# Mutating a minibinder against a RelE/ParE family toxin

The surface this minibinder covers is a mix of helix, strand and loop on a type II toxin-antitoxin RelE/ParE family toxin from Pasteurellaceae. Arginines are scattered across it, with aromatic and aliphatic side chains exposed between them.

Target sequence: MAKTLRISSRAQNDIEEILASVIEYTGFESSGIRLQEDIYQKFETIAYMPSAAGRLREDGTREAFTRRYRIVYTELENEVWIITIIHSSRLYPRI

Starting binder, 91 residues: MARRLSPDEVARRLRSREDFQRLDAIEVRAYRRDKRGASADELAQIYDEDDAAQDEALASGGTEREIILLLDAIGPDDFDDDGDRVVRPLQ

The predicted pose of the binder on its target:
Amino acid sequence: MAKTLRISSRAQNDIEEILASVIEYTGFESSGIRLQEDIYQKFETIAYMPSAAGRLREDGTREAFTRRYRIVYTELENEVWIITIIHSSRLYPRI
Amino acid sequence: MARRLSPDEVARRLRSREDFQRLDAIEVRAYRRDKRGASADELAQIYDEDDAAQDEALASGGTEREIILLLDAIGPDDFDDDGDRVVRPLQ
Repeated sequence: MAKTLRISSRAQNDIEEILASVIEYTGFESSGIRLQEDIYQKFETIAYMPSAAGRLREDGTREAFTRRYRIVYTELENEVWIITIIHSSRLYPRI
Repeated sequence: MARRLSPDEVARRLRSREDFQRLDAIEVRAYRRDKRGASADELAQIYDEDDAAQDEALASGGTEREIILLLDAIGPDDFDDDGDRVVRPLQ
């Protein structure tokens, strides 16, 4: 049974920043729309199979990947919380 | 004065450079493996290789800005249903 998906305020802001950045750099709104679709599809996978969708991190959270982004989440008894979404490259936030 | 290239045009030129070819190939493989259901462990390994390839590109004279432009230019519209890269018109 799929768990309830929760998206933190931090993750919501991360998604907005990521989509704005992708559209700015590519020049195409369609790239932003497609990326958003890929992100939310991965959220659905996380909610259905949280232990398999991502690997365990040292701090006890899990991470899954879509495209070049890491989705950091934690599993609770009845919920999955999306904590943050970050670019996999260490260089990305320095634009 | 020549018009400034769009980020997508810059990324296309970067993909053709020898010093960025490994980085580009890793990004393509990551995308294809994700679409074909690769595990989180496999994808994480590919992104560790990606970090190493970014370091190599910097060492070869690439700039942080050029690397970021290449990484940001990779999108779903760049690949067909088989996972092969396509050239799309700039509109």

All structures here come from a model, and each effect on binding is predicted from those structures rather than measured.

At the start, binder helix 2 pairs with the target's Asp38 and Lys42. Helix 3 runs past target Gly54, Phe65 and Arg90, while helix 4 and the following loop cover target Tyr25, Arg67, Arg68, Leu91 and Tyr92. Each step mutates the best design so far, called the reference, and is compared with it. Mutations always refer to the binder.

## Step 1: D34H

D34H is expected to reduce affinity. In helix 2, binder Asp34 forms a salt bridge with target Lys42 and a hydrogen bond to the backbone of target Arg67. The histidine variant cannot be placed reliably on the target, plausibly because a bulkier, mostly neutral ring is a poor substitute for that carboxylate.

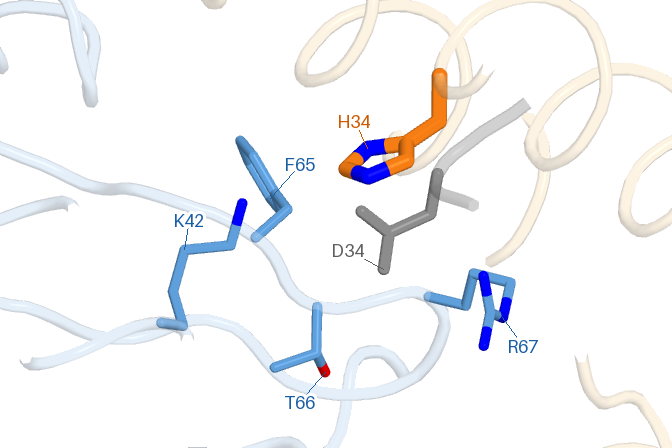
D34H beside target Lys42, Thr66 and Arg67, with the old side chain gray, the new one orange and target residues blue. The close-ups each come from a single predicted structure, whose polar contacts are dashed; the text counts only contacts that most of the models share.

## Step 2: A40L+D41I+Y47T

Predicted affinity falls with A40L+D41I+Y47T. In helix 3, Ala40 rests against target Gly54 and Asp41 grazes target Arg55. Binder Tyr47 lies against target Phe65, Arg68 and Ser88 and hydrogen bonds to the target backbone at Arg67 and Arg68. No dependable binding mode emerges for the variant. Leucine may crowd the interface and threonine may be too short, but their effects cannot be separated.

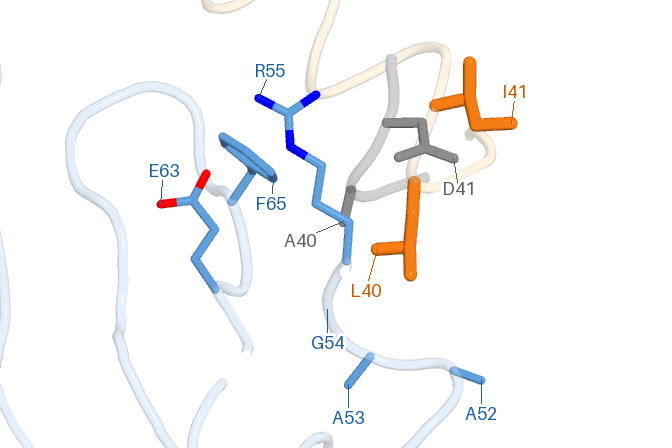
A40L and D41I near target Gly54, Arg55 and Phe65.

## Step 3: A44D+Y47R+R88E

A44D+Y47R+R88E leaves expected affinity about the same and is not kept. In helix 3, Asp44 retains alanine's contacts with target Arg55 and Phe65 and adds a salt bridge to Arg55. Binder Arg47 hydrogen bonds to target Ser88, but gives up tyrosine's Phe65 packing and sits near the like charge of target Arg70. Binder loop residue 88 loses a glancing contact with target Phe28, and the bridges from binder Lys35 and Asp51 to target Asp38 and Arg90 disappear. Gains and losses may cancel.

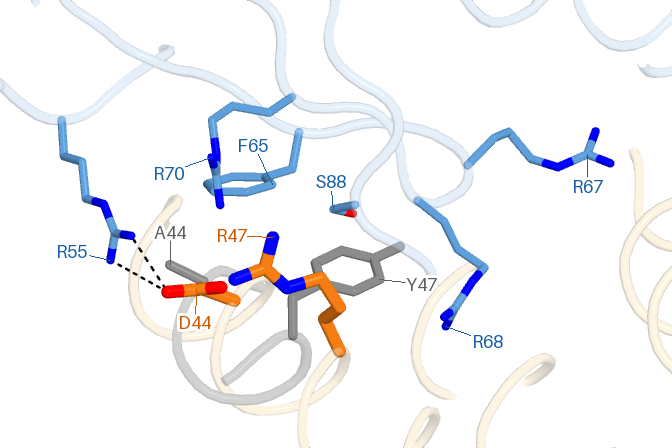
Y47R and A44D among target Arg55, Phe65, Arg70 and Ser88.

## Step 4: K35N+A40D+I67L

K35N+A40D+I67L is expected to lower affinity. It removes the helix 2 charge that pairs with target Asp38, puts a carboxylate where Ala40 meets target Gly54, and reshapes the helix 4 side chain touching target Leu91. The modelled complex is too uncertain to show which change is responsible.

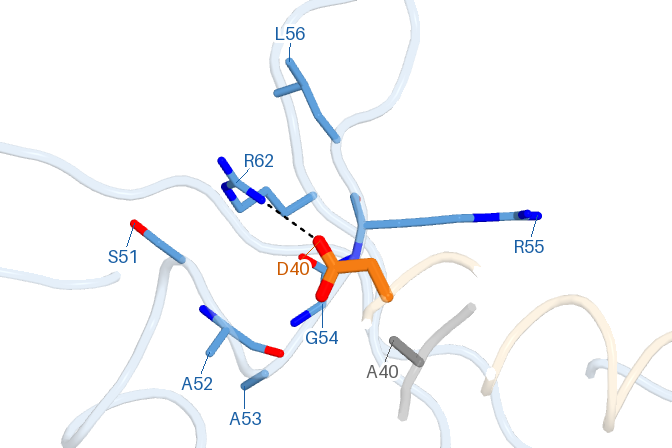
A40D next to target Ala53, Gly54 and Arg55.

## Step 5: E64M

With E64M, predicted affinity is essentially unchanged, so the reference stands. Glu64 in helix 4 leans on target Leu91, whereas methionine meets target Tyr25 as the binder shifts. Binder Asp51 gains contact with target Ser89 but loses its Arg90 bridge, and binder Lys35 and Leu43 let go of target Asp38 and Phe65. This looks like an exchange of comparable arrangements.

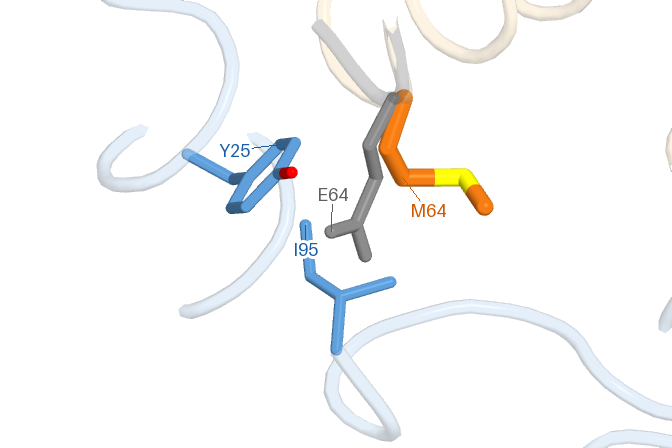
E64M with target Tyr25 and Ile95, the old binder overlaid on the new pose.

## Step 6: D41H

A loss of affinity is predicted for D41H. Asp41 in helix 3 only brushes target Arg55, yet the variant has no trustworthy placement. So light a contact hardly explains the result, although a negative charge near arginine could help at a distance.

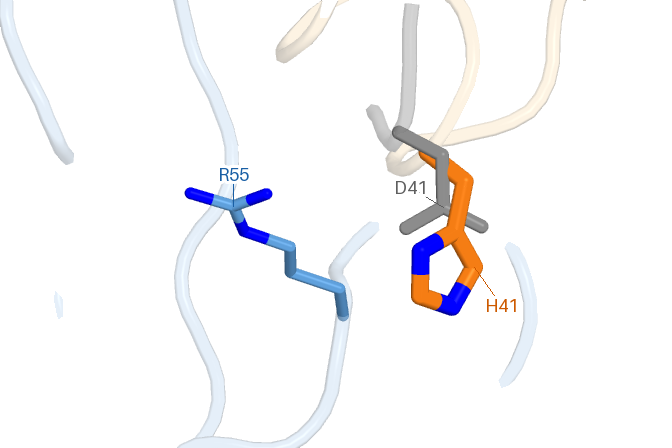
D41H beside target Arg55.

## Step 7: D77E

D77E is expected to enhance affinity and is carried forward. In the loop after helix 4, Asp77 hydrogen bonds to target Ser30. Glutamate instead forms a salt bridge with target Arg34, probably because its extra methylene gives the same charge more reach. Binder Tyr47 and Gln54 also gain packing against target Arg67 and Leu91, respectively, while binder Asp51 loses its bridge to target Arg90.

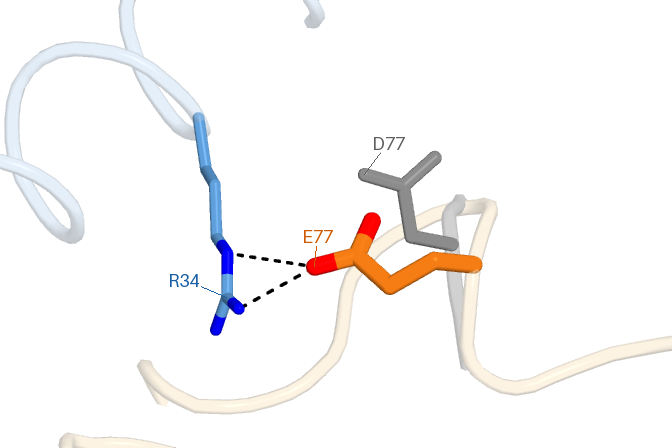
D77E and target Arg34, with the old binder overlaid on the new pose.

## Step 8: S16L

Against the new reference, S16L reduces predicted affinity. Neither side chain at this helix 1 position holds a contact with the target. Elsewhere, binder Pro7, Ala40 and Asp41 lose their respective interactions with target Phe28, Phe65 and Arg55, although binder Ala44 picks up Arg55. The effect seems indirect, perhaps through the way the binder's helices sit together.

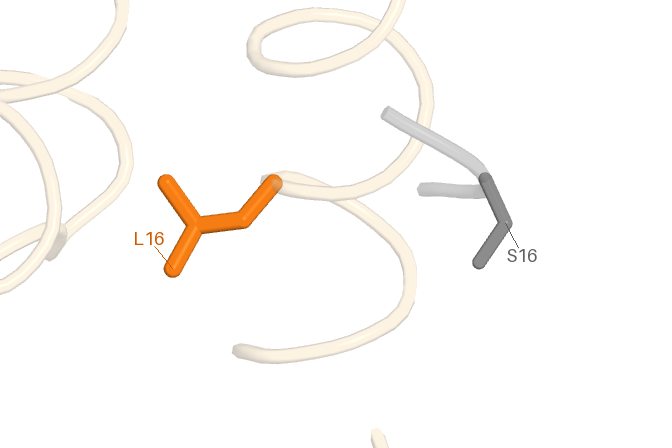
S16L, with the old binder overlaid on the new pose and no target residue close enough to draw.

## Step 9: S16L+L69I+D84Q

S16L+L69I+D84Q is expected to reduce affinity sharply. Of the original residues, only Leu69 in helix 4 steadily touches the target, at Thr26 and Phe28, and the variant yields no reliable complex. S16L is a suspect because it is unfavorable alone, but that does not establish why this drop is so large.

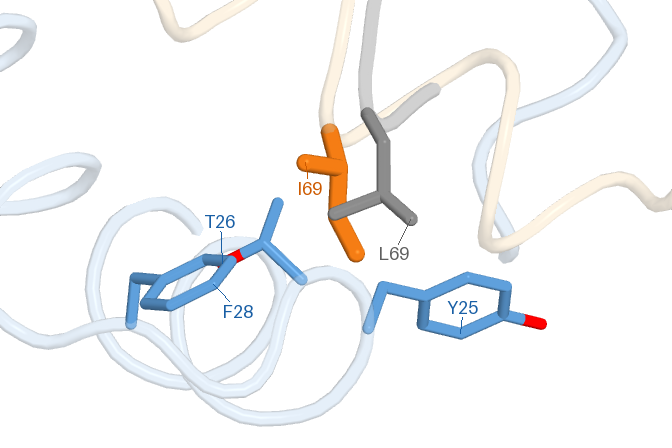
L69I near target Tyr25, Thr26 and Phe28, with the variant superimposed on the reference pose.

## Step 10: S16L+V28A+G62A

Expected affinity declines with S16L+V28A+G62A. These positions, in helix 1, helix 2 and a loop, make no lasting target contacts in the reference, and the variant's position on the target is uncertain. The contacts offer no explanation, though the result again fits a cost from S16L.

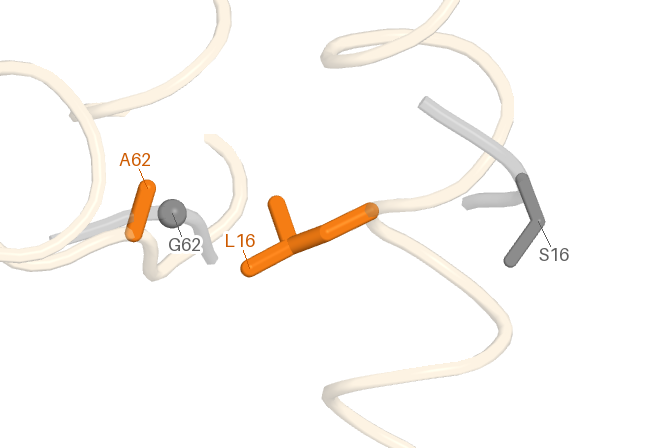
S16L and G62A, with the variant superimposed on the reference pose and no target residue within drawing range.

## Step 11: D84Q

D84Q alone makes no appreciable difference to predicted affinity, and the reference stays. Neither aspartate nor glutamine at this loop position engages the target, so the charge appears dispensable.

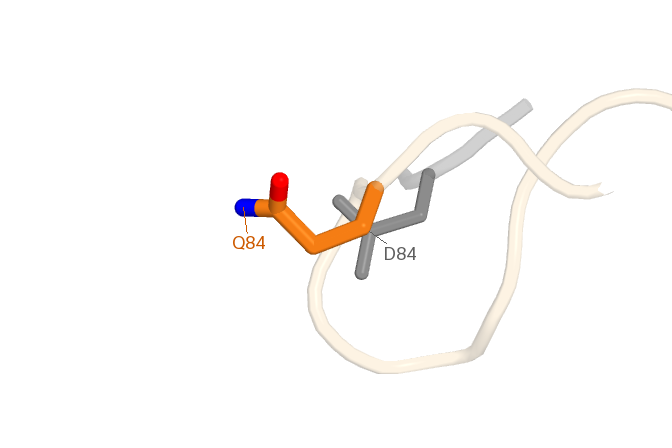
D84Q, with no target residue near enough to show.

## Step 12: V28A+L69I+D84Q

V28A+L69I+D84Q is expected to enhance affinity greatly, and all three mutations join the reference. Binder Ile69 touches target Thr26 and Phe28 as leucine does, while positions 28 and 84 remain off the interface. Nearby, binder Asp72 leaves target Arg68 and Tyr92 to settle against Ser31 and hydrogen bond to the Gly32 backbone. The backbone of binder Leu71 gains a hydrogen bond to target Arg67.

Beta-branched isoleucine or the smaller alanine may reseat helix 4. D84Q is neutral alone, which points toward the other two, but neither is tested by itself.

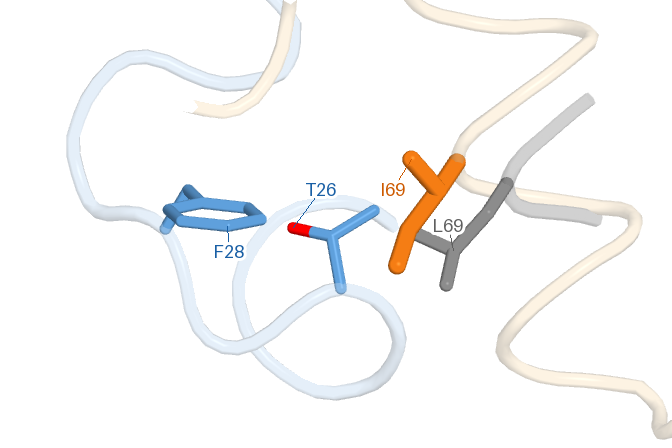
L69I against target Thr26 and Phe28.

## Step 13: K35I

A large reduction in affinity is predicted for K35I. From helix 2, Lys35 forms a salt bridge with target Asp38 and a hydrogen bond with target Gln41. Isoleucine can supply neither, and the variant finds no convincing fit. This polar patch seems to suit a long side chain with a positive tip.

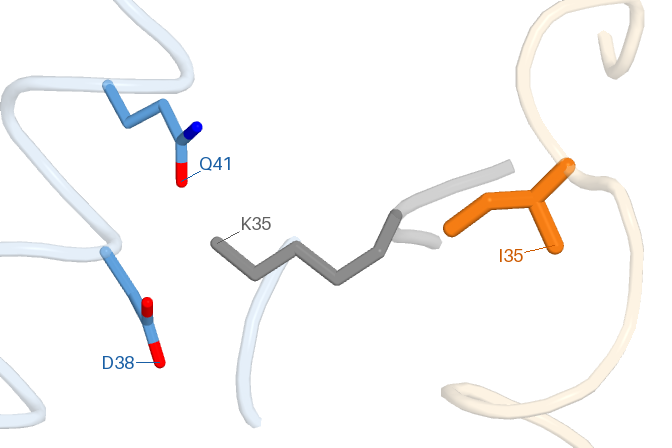
K35I near target Asp38 and Gln41, with the variant superimposed on the reference pose.

## Step 14: D34N

D34N is expected to cut affinity substantially. Binder Asp34 now pairs with target Lys42 and both touches and hydrogen bonds to target Thr66. Asparagine has nearly the same shape and can still hydrogen bond, yet the complex is no longer modelled with confidence. Together with D34H, this suggests that the negative charge itself matters.

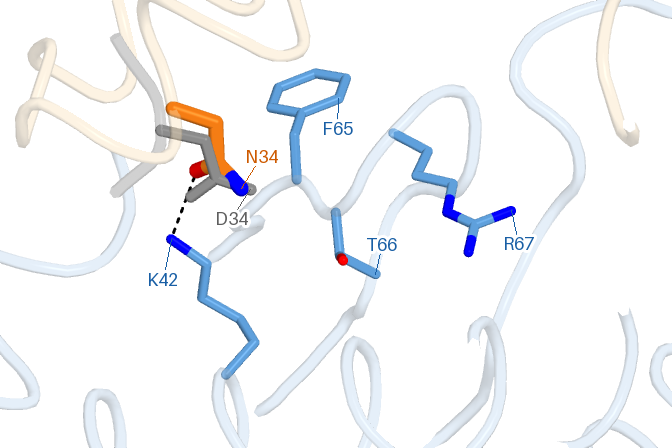
D34N beside target Lys42, Thr66 and Arg67.

## Step 15: A40T

Predicted affinity drops steeply with A40T. Ala40 in helix 3 nestles against target Gly54, Arg55 and Phe65. Threonine keeps the latter two and hydrogen bonds to the backbone of target Ala53. However, binder Leu43 comes off target Phe65, and binder Asp34 and Leu71 lose hydrogen bonds to target Thr66 and Arg67. The larger side chain probably disturbs a close fit, costing more than its new bond returns.

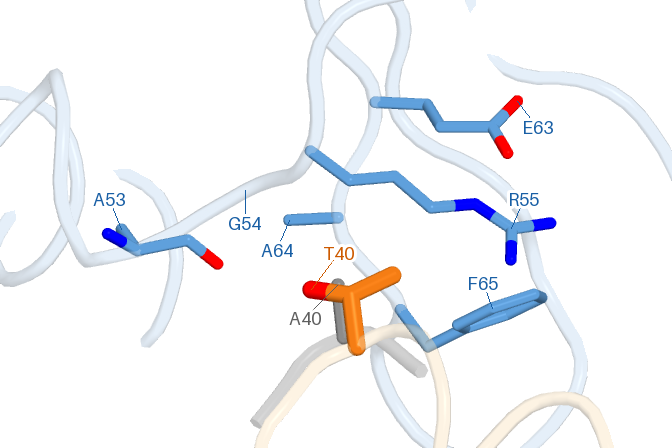
A40T among target Ala53, Gly54, Arg55 and Phe65.

## Step 16: E18P

E18P is expected to enhance affinity and is kept. Neither residue makes a stable target contact from this position early in helix 2. Binder Asp51 gains a hydrogen bond to target Ser89, while binder Glu64 leaves target Leu91 and binder Leu71 and Ile74 lose some contact with target Arg67. These changes do not clearly explain the gain. Proline often suits a helix's first turn, so it may steady the binder.

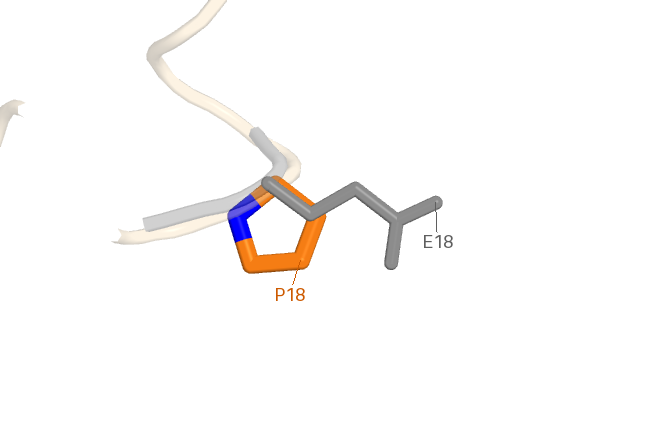
E18P, with no target residue close enough to appear.

## The resulting design

The best design overall carries E18P+V28A+L69I+D77E+D84Q. Its interface is modelled with confidence, and its expected affinity is far above that of the start.

Final sequence: MARRLSPDEVARRLRSRPDFQRLDAIEARAYRRDKRGASADELAQIYDEDDAAQDEALASGGTEREIIILLDAIGPEDFDDDGQRVVRPLQ

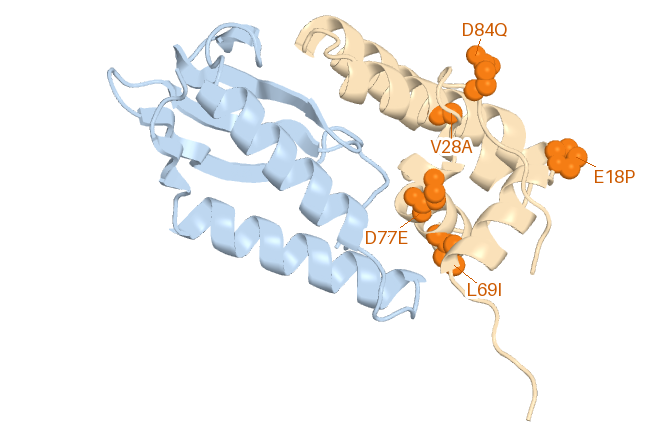
The whole final complex, with the target pale blue, the binder pale orange and side chains that differ from the start as orange spheres.

## What this target wants from a binder

The predictions favor matched charges with enough reach. The clearest cases are binder Asp34 against target Lys42, binder Lys35 against target Asp38 and Gln41, and glutamate over aspartate at binder position 77, facing target Arg34. Binder Asp41, which ends up paired with target Arg55, also looks worth keeping.

Around target Gly54 and Phe65, they favor a small alanine at binder position 40. Binder Leu43, Ala44 and Tyr47 complete the packing on Phe65, although a variant with both Asp44 and Arg47 is tolerated. On helix 4, hydrophobic Ile68 and Ile69 cover target Tyr25, Thr26, Phe28 and Tyr92. Ile69 is favored in combination with Ala28 and Gln84, and Pro18 helps from outside the interface.

The predictions argue against neutralizing binder position 34, making 35 hydrophobic, enlarging 40, or placing histidine at 41 or leucine at 16.